# Substitutions in an antibody Fv against a prophage protein

The target is a prophage protein from the Klebsiella/Raoultella group: MNTEYFNGLKAGFKGAPLDAENAIFPVVDMINAASFLLRTAGRHETGMILLEIAEEYASLVAENINRGDTEAHDE

The starting Fv, numbered sequentially along each chain: VH: EVQLVESGGGVVQPGGSLRLSCVASGFTFSSYSMNWVRQAPGKGLEWVAFVYYVVDLKYYAESVRGRFTISRDDSKNTVFLQMDSLRPEDTAIYYCAKGKGGYFNFLGGLAFDHWGQGTLVTVSS VL: QSALTQPASVSGSPGQSITISCTGTTSDIGDDNYVSWYQQHPGKAPKAIIFDDSKRPSGISNRFSGSKFGNTASLTISGLQAEDEADYYCAALGGEFTLLFGGGTKVTVL

The predicted pose of the binder on its target:
Amino acid sequence: MNTEYFNGLKAGFKGAPLDAENAIFPVVDMINAASFLLRTAGRHETGMILLEIAEEYASLVAENINRGDTEAHDE
Amino acid sequence: EVQLVESGGGVVQPGGSLRLSCVASGFTFSSYSMNWVRQAPGKGLEWVAFVYYVVDLKYYAESVRGRFTISRDDSKNTVFLQMDSLRPEDTAIYYCAKGKGGYFNFLGGLAFDHWGQGTLVTVSS
Amino acid sequence: QSALTQPASVSGSPGQSITISCTGTTSDIGDDNYVSWYQQHPGKAPKAIIFDDSKRPSGISNRFSGSKFGNTASLTISGLQAEDEADYYCAALGGEFTLLFGGGTKVTVL
């Protein structure tokens, strides 16, 4: 993930936790809600929206952890 | 203790605008979905609007879509309802409602564990 | 995808049990959709009584119980008391991600 794309995602999730211990709960919440909505009539669009948000957020959290390790070495 | 305090209600002409505020305390505001629910005089409860806590994801009742805007400012522990193009049928007590916590917070965001005392909006000529 | 249907009123004597029904479509009330119940005394904000069909929030008496069968959710108040005289609303997730409330039931204690 390049730095420009990373910073763009980070801006979109302003206020959300980026550490694994705290971020896992919103990720699980969104995935469980998306799974439920995708199985119910008339709610498929909202289910897909949440799944996309969960994917982006989980990717941001994972990249933030990787950059923390890499940036610590570079400093 | 969870507290929700609404303000900004009043009397307004049809076609006018009002902005409601709800200041929250006693919980981590940025971790919960927030809602507005209204009750016309002598009538039942009607859900109005929802805003998610992770991203700016908003949903509205059909009766207000295009006229009302929910928003939140997590730095001020405040949720807002901007009401434009007001109609006489919008006359109601407007309650701020907190979605409950725990697993499944998105769907639990439409189950309300705490309510404010409400603010009255009257739309009359 | 309309409103949830509740009786307008239910009455009972002190010590009796009463049941309030809440009927919707399969997508509104069925096994995969959770029902909440709220109590409202005159001039007061609503208060949660039941979440997730049958779970009582902390501080809610075990005289209140919730159940669901088919497209109907039910709130039962056992050991009816004067303070139970209030309006009661069911709520469930509606289509296109909306929240539906029932029309409300006025409980009268005779």

All structures and binding effects here are computed by a model, not measured.

## Heavy-chain V54->L

What does a longer side chain do in CDR-H2?

Prediction: The mutant comes out ahead and becomes the incumbent. Valine packs only against target F13, while leucine also reaches P26, M30 and Y57. It probably fills a largely hydrophobic patch that valine is too short to cover.

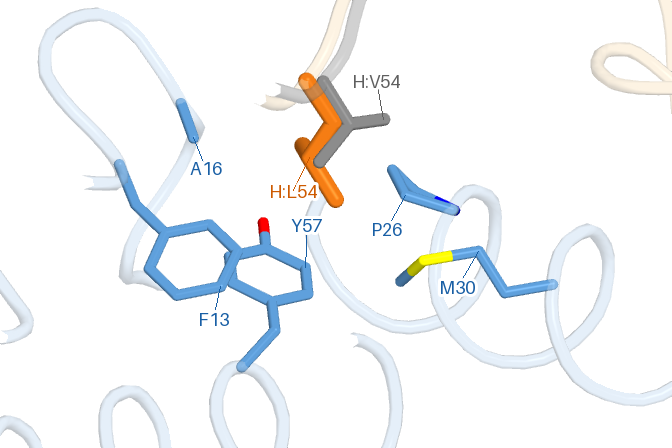
Heavy-chain V54->L beside target F13, A16, P26, M30 and Y57, with the old side chain gray, the new orange and target residues blue. The close-ups each come from a single predicted structure, whose polar contacts are dashed; the description keeps to bonds found in a majority of the models.

## Light-chain S27->E

How does an acidic residue fare in CDR-L1?

Prediction: Predicted affinity holds steady, so the incumbent stays. Both residues make a backbone hydrogen bond with target R43. Glutamate adds contact with target A41, but no salt bridge appears.

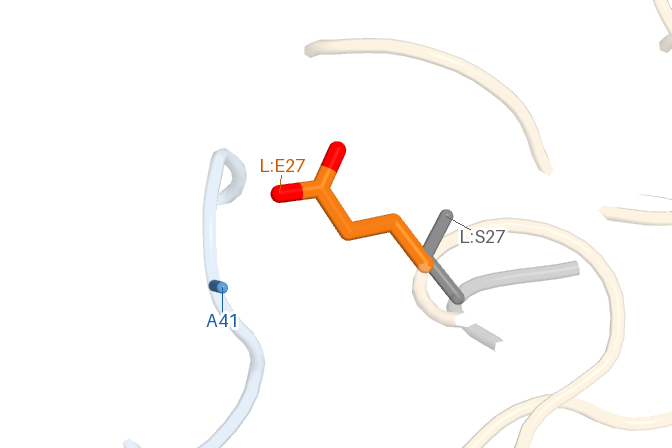
Light-chain S27->E beside target A41.

## Heavy-chain V55->Y

What happens with an aromatic ring at this CDR-H2 position?

Prediction: The mutant draws level and is not kept. Tyrosine rests on target F13 and I53, as valine does, so the extra bulk seems to find nothing useful.

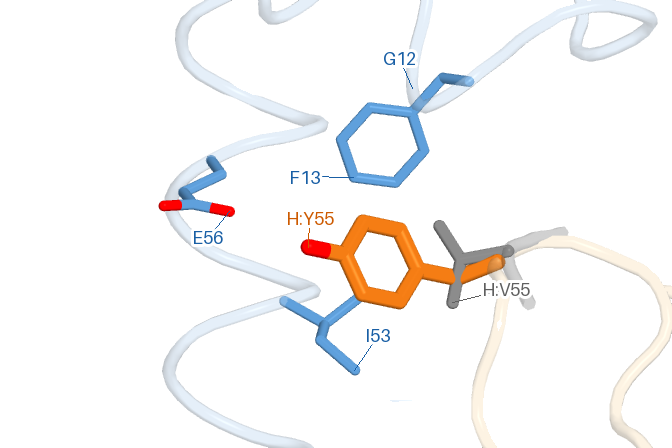
Heavy-chain V55->Y beside target G12, F13, I53 and E56.

## Heavy-chain F104->P

How does CDR-H3 respond to a proline?

Prediction: Computed affinity is about the same, and the incumbent stands. Phenylalanine only grazes target D29, whereas proline packs against it. The aromatic ring appears dispensable.

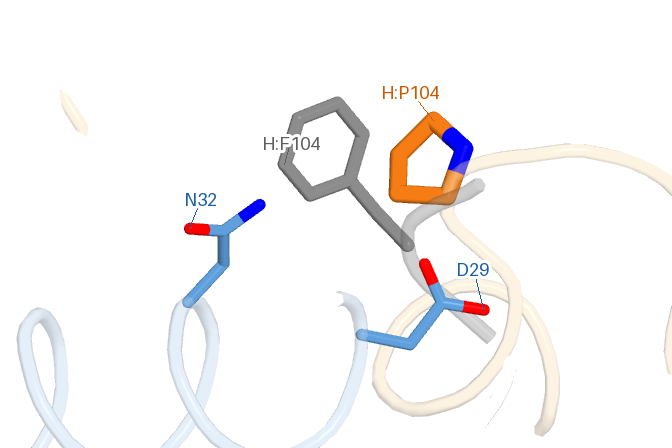
Heavy-chain F104->P beside target D29 and N32.

## Heavy-chain F104->R

And a positive charge at the same position?

Prediction: Predicted affinity rises, making this the incumbent. Arginine also just brushes target D29, while light-chain D32 gains contact with target F36. Attraction to the nearby aspartate could supply something proline cannot, although no salt bridge is seen.

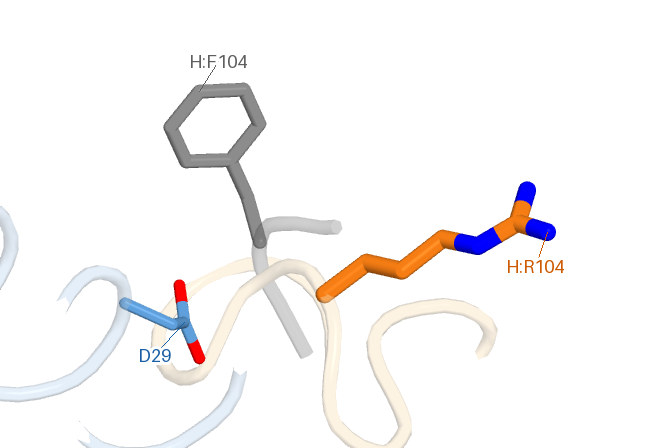
Heavy-chain F104->R beside target D29, with the old binder laid onto the new pose.

## Heavy-chain F106->L

Can an aliphatic side chain replace this CDR-H3 ring?

Prediction: The mutant falls far behind in the prediction and is dropped. Phenylalanine packs against target A33 and L50 and makes a backbone hydrogen bond with D29. Leucine retains only A33, suggesting that the ring's reach also steadies the loop.

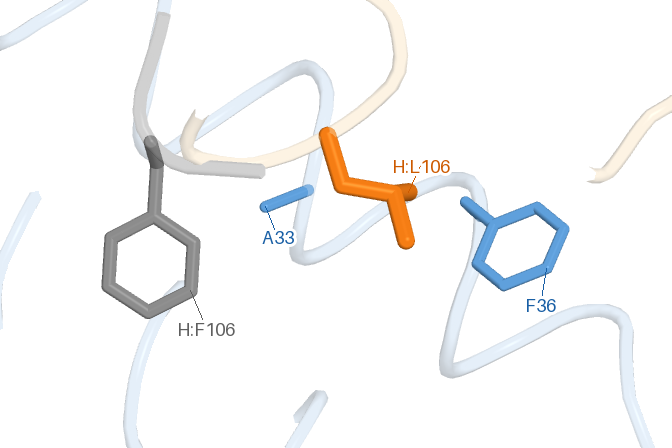
Heavy-chain F106->L beside target A33 and F36, with the old binder laid onto the new pose.

## Light-chain E96->Y

What follows from replacing a CDR-L3 charge that lies near target E45?

Prediction: Predicted affinity falls, and glutamate stays. Tyrosine removes the pairing of like charges and preserves the backbone hydrogen bond with target G42. These contacts do not explain the decline.

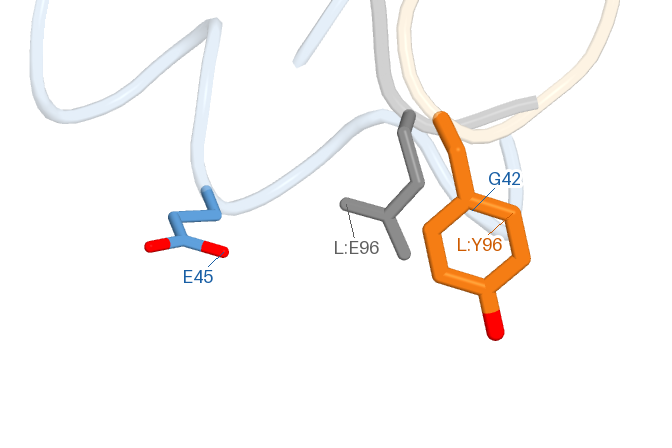
Light-chain E96->Y beside target G42 and E45.

## Heavy-chain Y52->R

How does arginine compare with tyrosine here in CDR-H2?

Prediction: It comes out far behind, with no reliable modelled complex, and is discarded. Tyrosine lies against target M30. A flexible, charged side chain is probably a poor partner for that nonpolar residue.

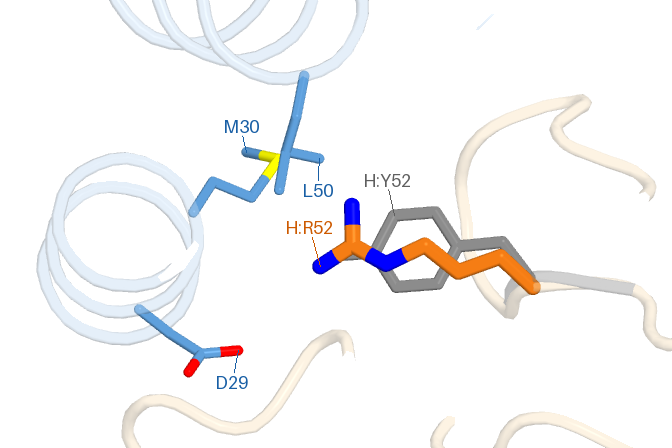
Heavy-chain Y52->R beside target D29, M30 and L50, with the mutant laid onto the earlier design's pose.

## Heavy-chain Y59->V

What does a small hydrophobic residue do at this CDR-H2 position?

Prediction: Predicted affinity drops sharply and the model cannot place the binder confidently, so tyrosine stays. It both packs against target T46 and hydrogen-bonds to it. Valine lacks its length and its hydroxyl, and either could matter.

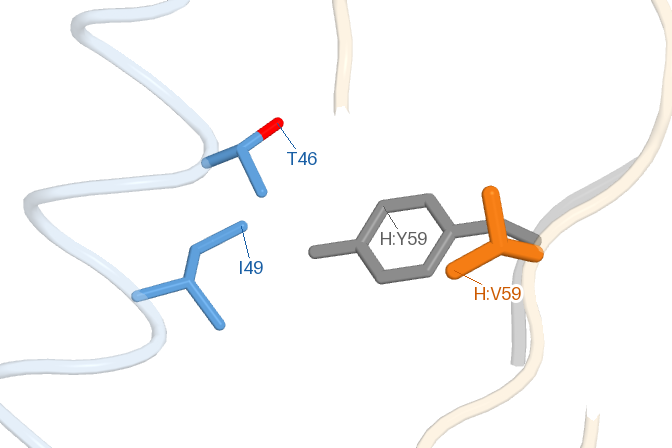
Heavy-chain Y59->V beside target T46 and I49.

## Light-chain F97->W

What does a larger ring change in CDR-L3?

Prediction: This mutant moves ahead and takes over as the incumbent. Phenylalanine touches target T46, whereas tryptophan settles against L37, plausibly a better hydrophobic partner. Neighbouring light-chain E96 also gains packing with target R43 and E45, so the benefit may extend along the loop.

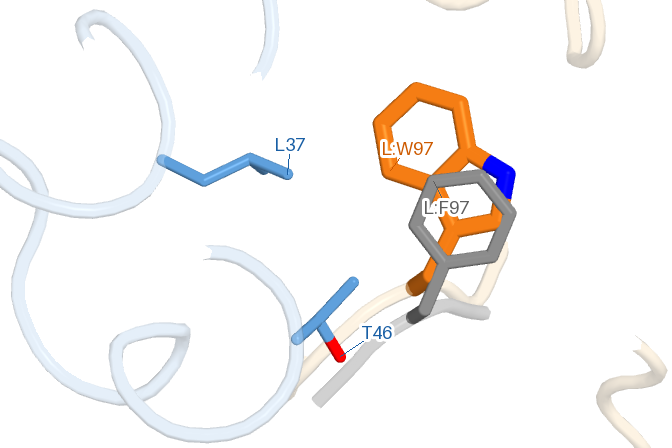
Light-chain F97->W beside target L37 and T46.

## Light-chain G95->R

What if this CDR-L3 glycine acquires a long, charged side chain?

Prediction: The result is a tie, leaving the incumbent in place. Glycine skims target G42, and arginine skims G42 and R43. Such slight contact may explain the tolerance.

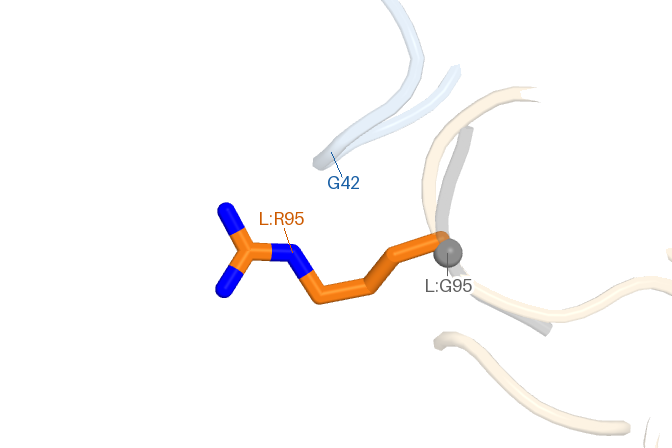
Light-chain G95->R beside target G42.

## Heavy-chain K100->A

What is the effect of shortening this CDR-H3 lysine?

Prediction: Computed affinity falls, so lysine remains. Neither residue touches the target consistently, and direct contacts leave the loss unexplained. Lysine might influence the loop's shape or overall charge.

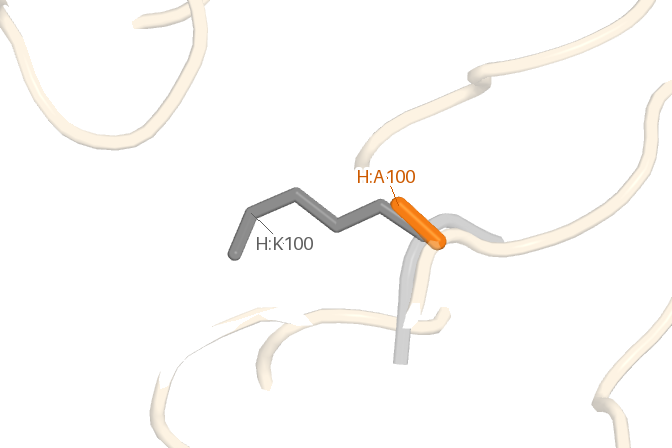
Heavy-chain K100->A, with no target residue close enough to draw.

## Light-chain D32->P

How does proline fare in CDR-L1?

Prediction: The mutant comes out behind and is set aside. Aspartate lightly touches target F36 and T40. Proline packs against F36, but light-chain S27 loses its backbone hydrogen bond with target R43, perhaps because proline reshapes the loop.

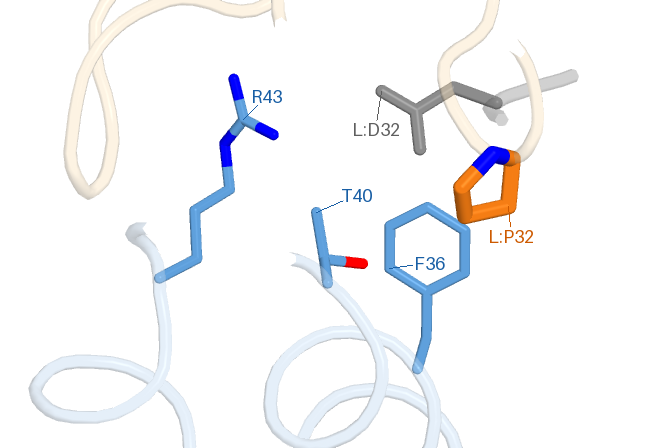
Light-chain D32->P beside target F36, T40 and R43.

## Heavy-chain F106->Q

What about a polar amide at this CDR-H3 position?

Prediction: Predicted affinity falls steeply, no dependable pose emerges, and the incumbent stays. Glutamine is probably ill suited to target A33 and L50. Since leucine also loses heavily, the site seems to need the ring's size and shape as well as hydrophobicity.

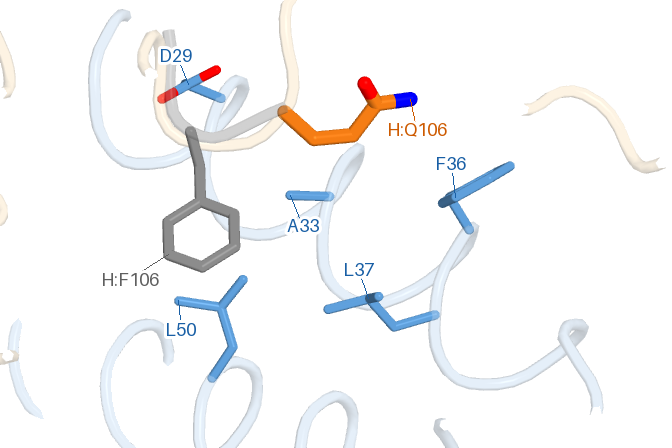
Heavy-chain F106->Q beside target D29, A33, F36, L37 and L50.

## Heavy-chain N105->S

How does a smaller polar residue do next door?

Prediction: Modelled affinity is essentially unchanged, and asparagine is retained. Both residues make a backbone hydrogen bond with target D29, which apparently does not need asparagine's side chain.

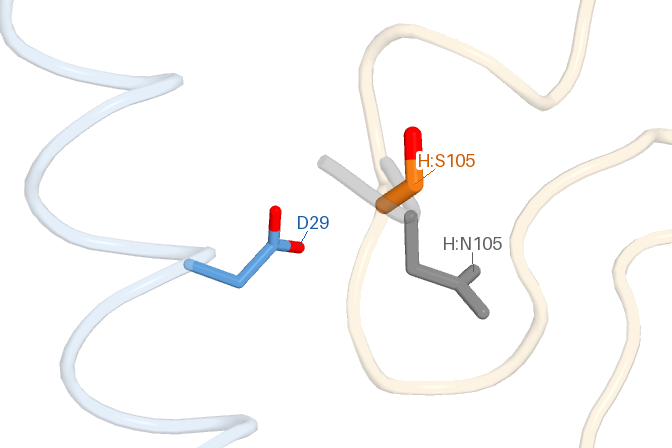
Heavy-chain N105->S beside target D29.

## Heavy-chain V55->I

What does one extra carbon do here in CDR-H2?

Prediction: The mutant trails the incumbent and is not adopted. Isoleucine keeps target F13 and I53 and adds G12, so lost contacts are not the explanation. Nor is size alone, given that the larger tyrosine is tolerated.

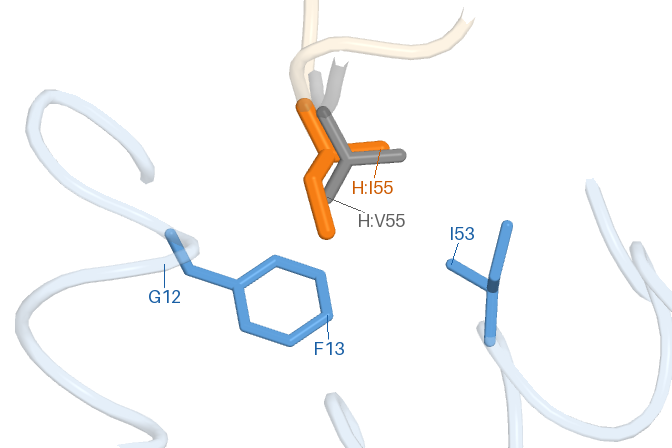
Heavy-chain V55->I beside target G12, F13 and I53.

## Light-chain E96->S

With light-chain W97 now alongside, how does serine compare with glutamate?

Prediction: Predicted affinity falls a long way, so glutamate stays. In the incumbent it packs against target R43 and E45 and hydrogen-bonds to G42's backbone and to T46's backbone and side chain. Serine merely grazes G42 and T46. With tyrosine also behind earlier, glutamate's fit seems to outweigh any repulsion from target E45.

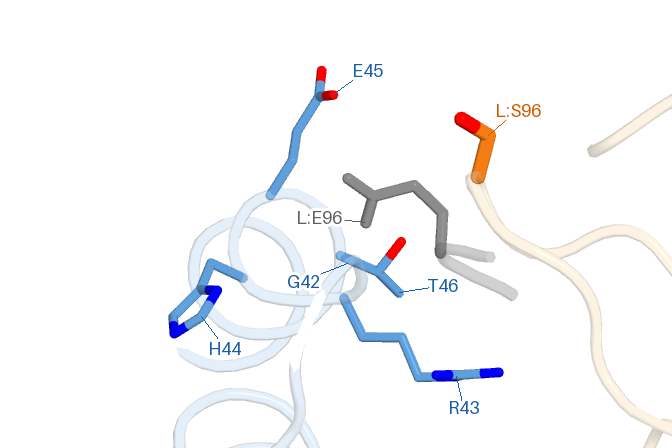
Light-chain E96->S beside target G42, R43, H44, E45 and T46.

## Heavy-chain Y59->N

Can a different hydrogen-bonding side chain serve target T46?

Prediction: This mutant lands far behind, without a trustworthy pose, and is dropped. Asparagine is polar but, like valine, short and nonaromatic. Tyrosine probably combines the reach and packing surface that target T46 calls for.

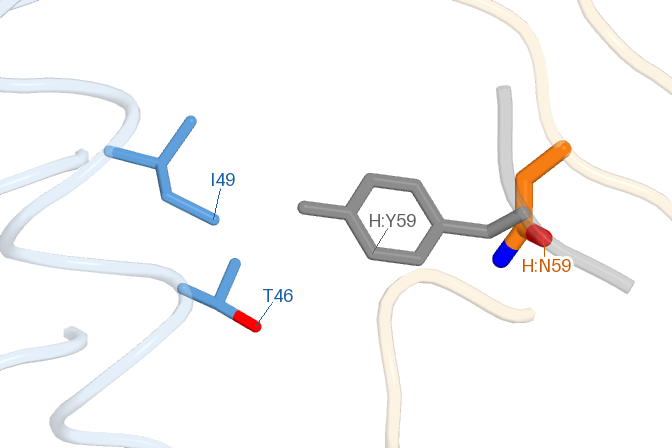
Heavy-chain Y59->N beside target T46 and I49.

## What this target wants from a binder

The best design carries heavy-chain V54->L/F104->R and light-chain F97->W. It comes out far ahead of the start in the prediction, with a confidently modelled interface.

Its sequence: VH: EVQLVESGGGVVQPGGSLRLSCVASGFTFSSYSMNWVRQAPGKGLEWVAFVYYLVDLKYYAESVRGRFTISRDDSKNTVFLQMDSLRPEDTAIYYCAKGKGGYRNFLGGLAFDHWGQGTLVTVSS VL: QSALTQPASVSGSPGQSITISCTGTTSDIGDDNYVSWYQQHPGKAPKAIIFDDSKRPSGISNRFSGSKFGNTASLTISGLQAEDEADYYCAALGGEWTLLFGGGTKVTVL

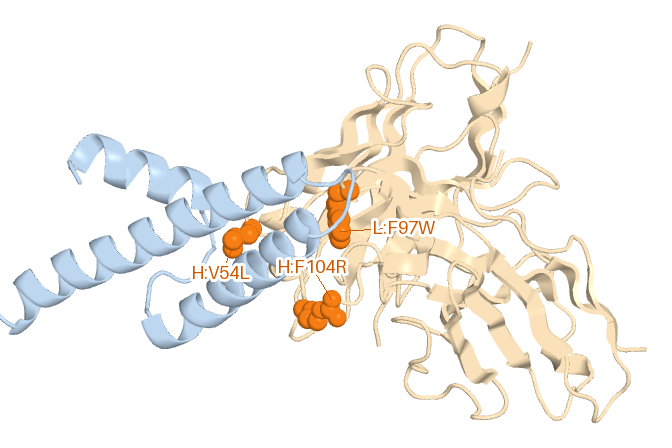
The final complex, with the target pale blue, the binder pale orange and side chains that differ from the start as orange spheres.

The predictions favor well-fitted hydrophobic side chains on the target's helices. Heavy-chain L54 covers target F13, A16, P26, M30 and Y57, and light-chain W97 meets target L37. They also favor three heavy-chain aromatics: Y52 on target M30, Y59 on target T46, and F106 on target A33 and L50. Every replacement tried at those three positions is far worse.

Among polar residues, the predictions favor light-chain E96 for its hydrogen bonds with target G42 and T46, and heavy-chain R104 near target D29. Backbone hydrogen bonds tie CDR-H3 to target D29 and both CDR-L1 and CDR-L3 to target R43. Light-chain positions 27 and 95 and heavy-chain position 105 tolerate the substitutions tried, without predicted gain.

The predictions argue against proline at light-chain 32, isoleucine at heavy-chain 55 and alanine at heavy-chain 100. An added contact need not raise predicted affinity, and a residue with no steady contact can still matter.